A histidine is the only aromatic residue in this binding site on holo-[acyl-carrier-protein] synthase, a face made mostly of β-strands, with aliphatic side chains, threonines and scattered charges.

Target sequence: MIVGIGLDVVELSRMEKLLAGPGNDRFVARVLTEQESKRLGSLQLRRRLEFISGRFAAKEAVVKAIGCGIGAVVGFKDIEVLSDKLGKPICSLSEASIKRLGWASDSYKIHIAITHERSLAAATVVIEK

The starting design is a 63-residue minibinder with three helices: SKRRYPAEKIFRIFYKNLREMASESEQGAALAARVEELIKENAGKILTVDEAFRMLAEELEKL

Every binding outcome here is judged from predicted structures, so both the contacts and the rankings are computed rather than measured.

At the start, the binder's helix 1 lays Asn17 and Met21 across the target strands carrying His111, Ala113 and Thr124. Helix 3 runs along target residues Ile2 to Val9, and the binder's N-terminal loop reaches target Glu11.

The first step, Phe53Asn in helix 3, is predicted to be helpful. The phenylalanine rests on target Ile5, whereas the asparagine sits against target Leu7 and hydrogen bonds to its backbone. A small amide probably suits this spot because it can pair with exposed main chain, which a phenyl ring cannot do. The substitution is carried forward.

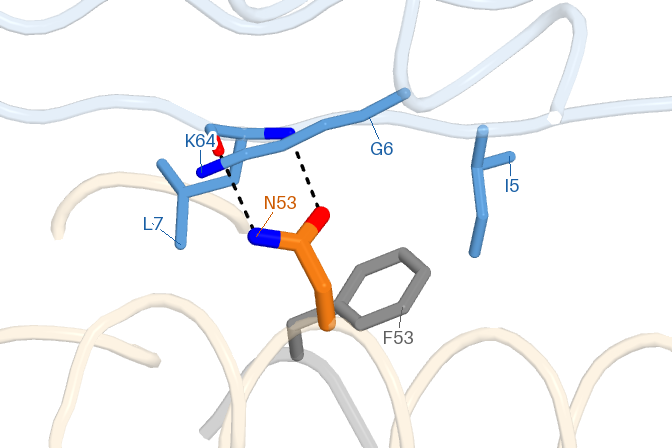
Phe53Asn, with the old side chain in gray, the new one in orange, and target Ile5, Gly6, Leu7 and Lys64 in blue. Throughout, dashed lines are the polar contacts of just the one model drawn; only those that persist from model to model count as bonds in the text.

Step 2, Arg3Met in the N-terminal loop, leaves predicted affinity about where it was. Arginine lies against target Glu11 and methionine hardly reaches it, which suggests that this contact contributes little. Arg3 stays.

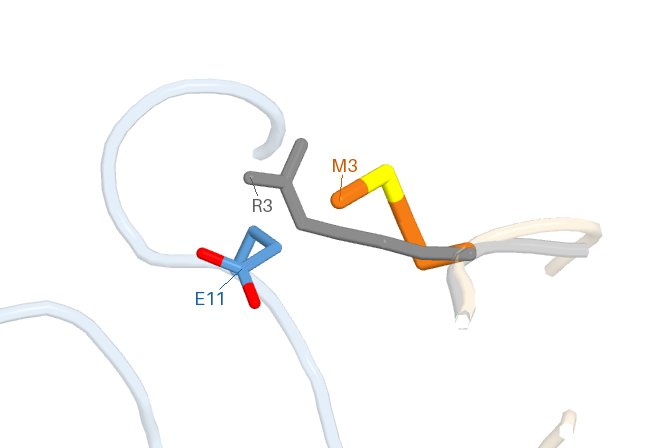
Arg3Met beside target Glu11.

With Met21Gly in helix 1, predicted affinity falls. Methionine spreads over target His111, Ile112, Ala113, Thr124 and Val126, while glycine only grazes His111. Binder Asn17 also loses its hydrogen bond to target Thr115. The likely cost is an uncovered patch of sheet, and glycine may loosen the helix too. Met21 is retained.

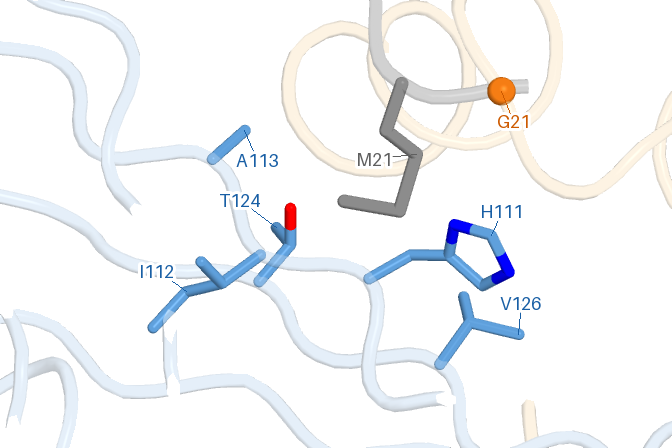
Met21Gly with target His111, Ile112, Ala113, Thr124 and Val126.

Step 4 is Leu60Ala in helix 3, and predicted affinity rises. Leucine touches target Ile2, Gly4 and Ile5, and alanine still reaches both isoleucines. Elsewhere, binder Leu18 meets target Thr124 and binder Glu24 forms a salt bridge with target Lys88, although binder Lys9 loses its bridge to target Glu117. The smaller side chain may let the helices settle differently on the sheet. Ala60 joins Asn53 in the best design so far.

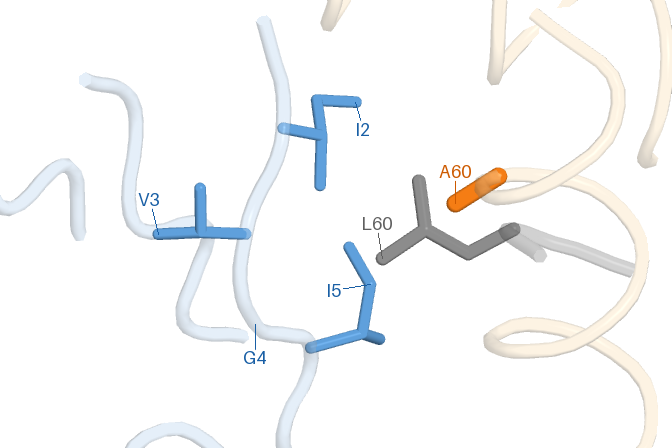
Leu60Ala near target Ile2, Val3, Gly4 and Ile5.

Gln27Ser, in helix 2, is predicted to be harmless. Serine keeps the glutamine's contact with target Ile2 and adds a hydrogen bond to target Glu128. That bond brings no clear gain, perhaps because it merely replaces bonds to water, and the substitution is not kept.

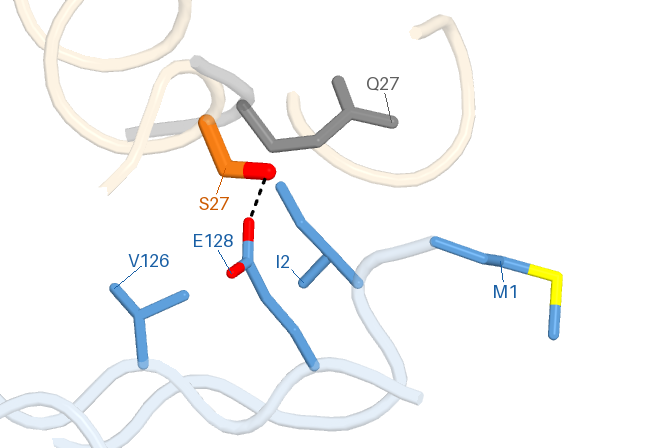
Gln27Ser with target Met1, Ile2, Val126 and Glu128.

Step 6, Met21Trp, is predicted to be harmful. The indole hydrogen bonds to target His111 and reaches target Ile2 and Glu128, but it leaves Ile112, Ala113 and Thr124, which methionine covers. The new contacts apparently do not make up for those given up, so methionine stays.

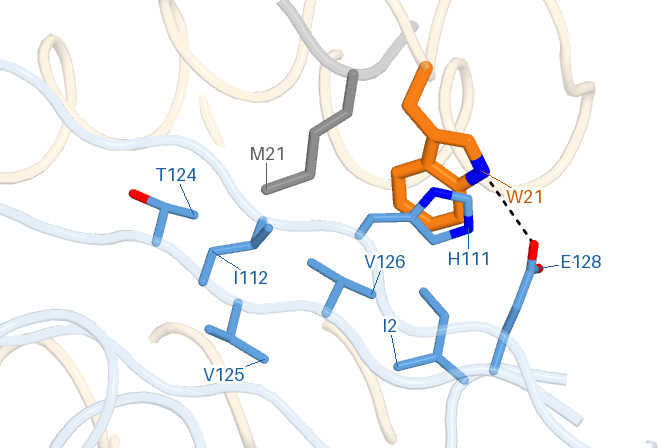
Met21Trp among target Ile2, His111, Ile112, Thr124, Val126 and Glu128.

Ile10Val in helix 1 makes no real difference to predicted affinity. Neither side chain holds a lasting contact with the target in this design, so trimming a carbon has little to disturb. The binder keeps Ile10.

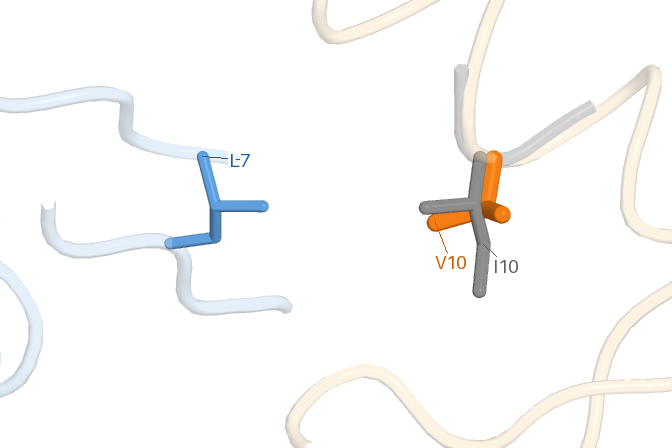
Ile10Val and target Leu7.

In step 8, Asn17Trp in helix 1, predicted affinity falls sharply. The asparagine hydrogen bonds to target Thr115, Thr124 and the backbone of Ala113. Tryptophan makes none of these bonds and instead lies across target His111, Ile112, Ala113 and Val126, while binder Met21 loses touch with Ile112. A compact amide that both donates and accepts hydrogen bonds seems well matched to the threonine hydroxyls, and the bulky ring may also crowd its neighbours. Asn17 remains.

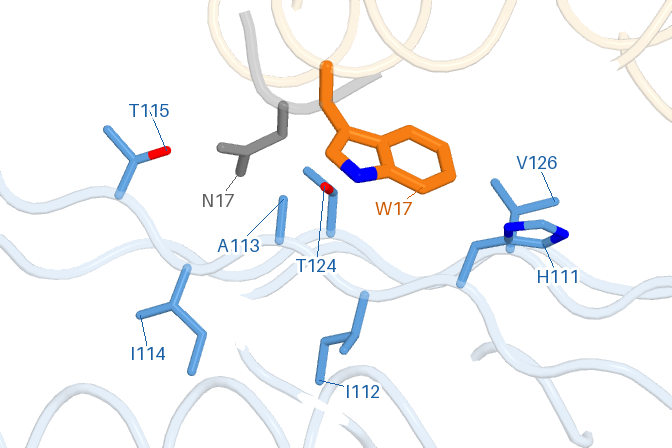
Asn17Trp facing target His111, Ile112, Ala113, Thr115, Thr124 and Val126.

Phe14Ala, also in helix 1, is predicted to be harmless. The ring's contact with target Leu7 disappears, and alanine only brushes target Thr124. That packing appears dispensable, but removing it gains nothing, and Phe14 stays.

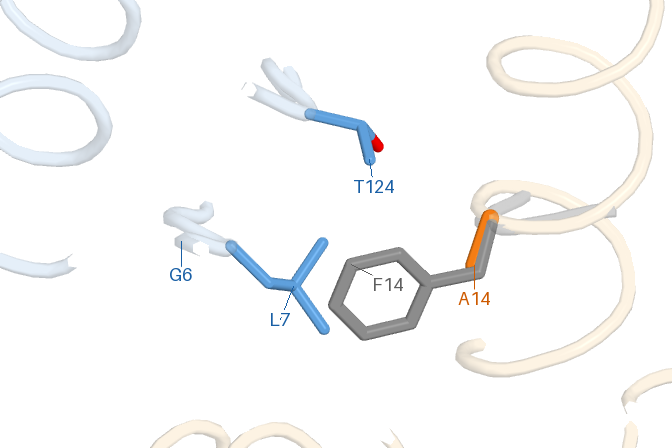
Phe14Ala with target Gly6, Leu7 and Thr124.

At step 10, Glu20Gln in helix 1, predicted affinity holds steady. Glutamate is only marginally in contact with target Lys88 and Ala113, and glutamine settles against Ala113. The charge here seems to matter little, and the best design so far is unchanged.

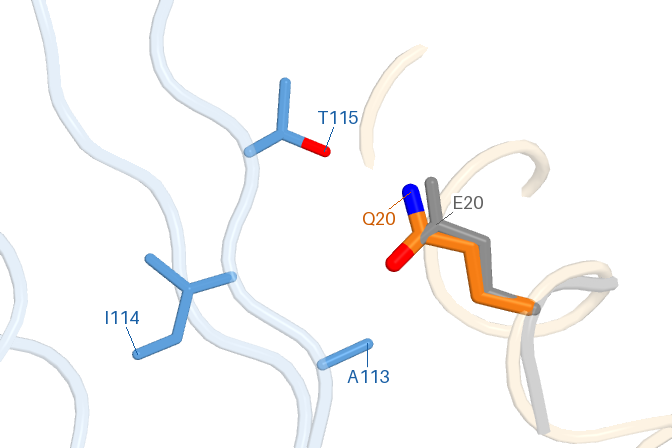
Glu20Gln beside target Ala113, Ile114 and Thr115.

Step 11 tries Met21Phe, and predicted affinity falls. Like tryptophan, phenylalanine keeps target His111 and Val126 and reaches Ile2 and Glu128, at the expense of Ile112, Ala113 and Thr124. Binder Glu24 again loses its salt bridge to target Lys88, though binder Glu20 picks one up. The ring's displaced position is a plausible cause, and the substitution is dropped.

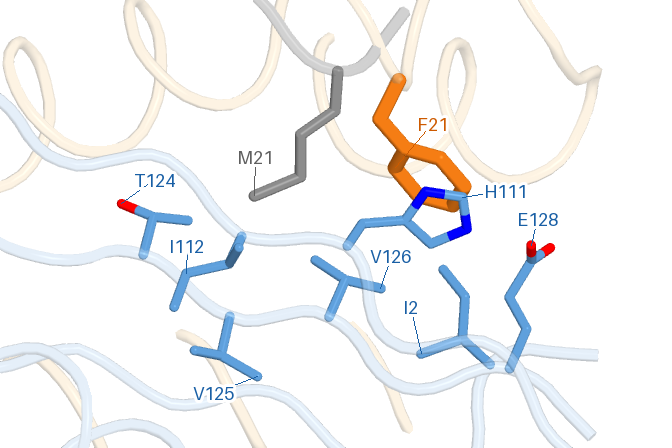
Met21Phe with target Ile2, His111, Ile112, Thr124, Val126 and Glu128.

Step 12 combines Gly28Val in helix 2 with Leu56Phe in helix 3, and the pair is predicted to be helpful. Glycine scarcely meets target Glu128, whereas valine rests on target His111 and Val126. Phenylalanine keeps the leucine's contact with target Ile5 and extends to Leu7. Binder Glu24 also gains a hydrogen bond to target His111, while binder Met21 gives up target Val126. Both substitutions add nonpolar surface against the strands, which may explain the gain, but neither is tested alone. Both are carried forward.

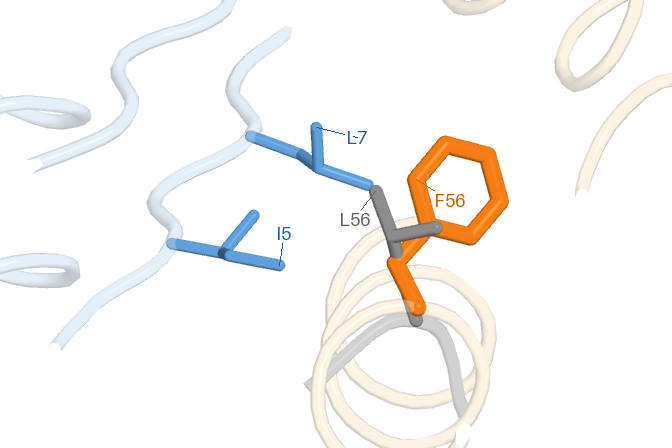
Leu56Phe against target Ile5 and Leu7.

Leu31Trp, in helix 2, is predicted to be very harmful. Leucine spans target Ile2 and Ile5, but tryptophan touches only Ile5, and binder Ala60 loses target Ile2 as well. These changes look modest for so large a fall. The indole may be too big for the space between the helices and the sheet, and Leu31 is kept.

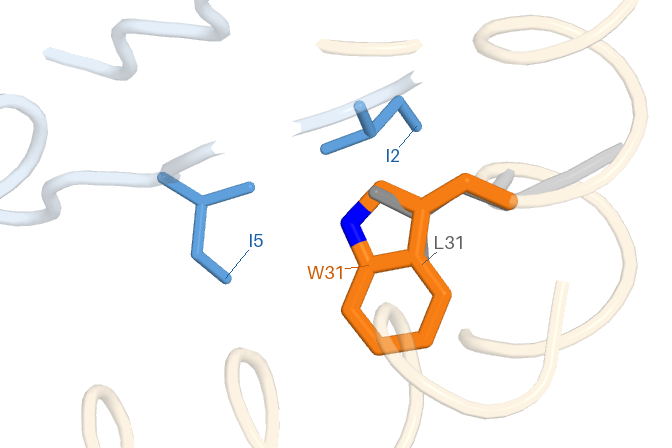
Leu31Trp near target Ile2 and Ile5.

Step 14, Arg3Lys, leaves predicted affinity level. Lysine reproduces both the arginine's packing and its salt bridge with target Glu11, as one might expect from another long, positive side chain. Arginine stays in place.

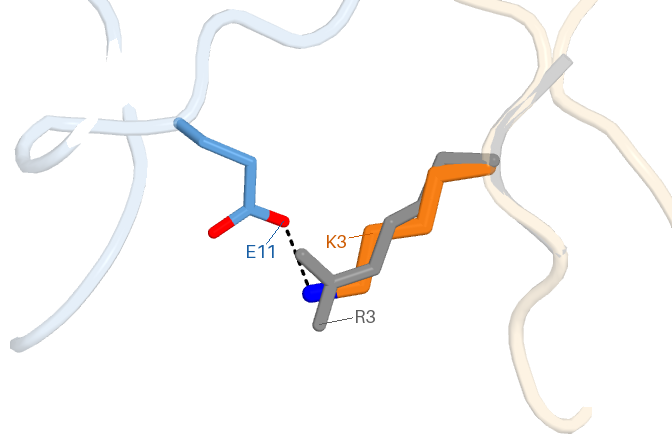
Arg3Lys next to target Glu11.

Phe14Ala is now tried in the design carrying Val28 and Phe56, and is again predicted to be harmless. Here the ring covers target Leu7 and Val9, while alanine only skims Leu7 and Thr124. Binder Asn17 loses its bond to the backbone of target Ala113, but binder Tyr5 picks up target Val9 and binder Ile13 meets target Leu120, which may compensate. The substitution is not adopted.

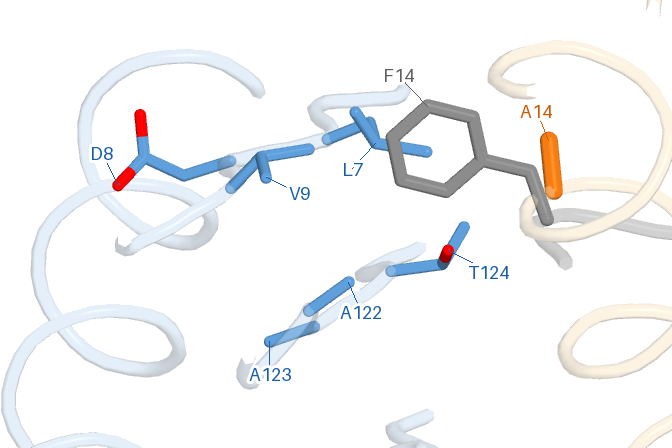
Phe14Ala with target Leu7, Asp8, Val9, Ala122, Ala123 and Thr124.

Step 16 repeats Met21Phe on the best design so far, and this time predicted affinity is essentially unchanged. The ring keeps the methionine's contacts with target His111, Ile112 and Ala113 and trades Thr124 for Val126, while binder Val28 loses target His111 and Val126. Every harmful substitution at position 21 gives up target Ile112 and Ala113, so staying on those residues may matter more than the type of side chain. Met21 is retained.

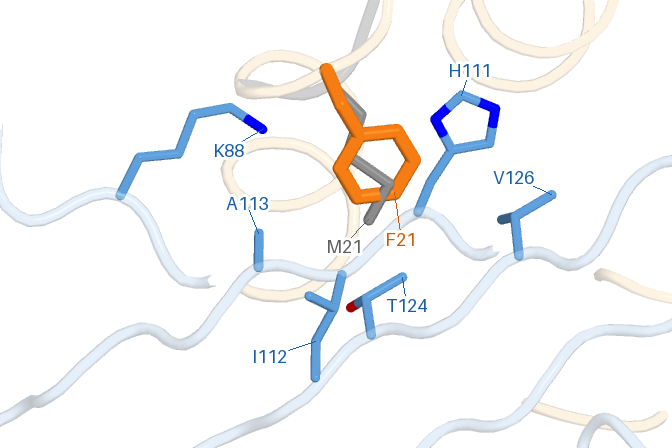
Met21Phe among target Lys88, His111, Ile112, Ala113, Thr124 and Val126.

The best design overall carries Gly28Val, Phe53Asn, Leu56Phe and Leu60Ala. It ranks far above the start in predicted binding, and its interface is modelled with confidence.

Its sequence is: SKRRYPAEKIFRIFYKNLREMASESEQVAALAARVEELIKENAGKILTVDEANRMFAEEAEKL

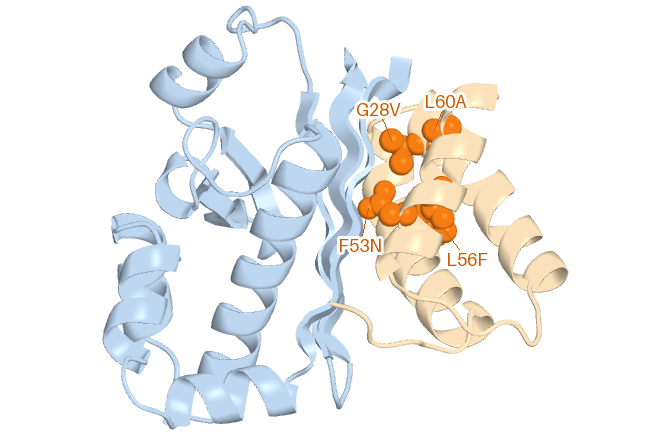
The whole final complex, with the target in pale blue, the binder in pale orange, and the side chains that differ from the start as orange spheres.

Against this target, the predictions favor a binder that combines small amides bonded to the strands with well-fitted nonpolar packing. Binder Asn17 should reach target Thr115, Thr124 and the nearby backbone, and binder Asn53 the backbone of target Ile5 and Leu7. Position 21 needs a hydrophobic side chain that stays over target His111, Ile112 and Ala113, with methionine the most dependable of those tried. Near the target's N-terminal residues, the models prefer leucine at binder position 31 and a small alanine at 60, and they favor binder Val28 and Phe56 as a pair.

Binder positions 3, 10, 14, 20 and 27 tolerate the substitutions tried, with no predicted gain. The choices to avoid are tryptophan at 17, 21 or 31 and glycine at 21, while phenylalanine at 21 is tolerated only in the design that already has Val28 and Phe56.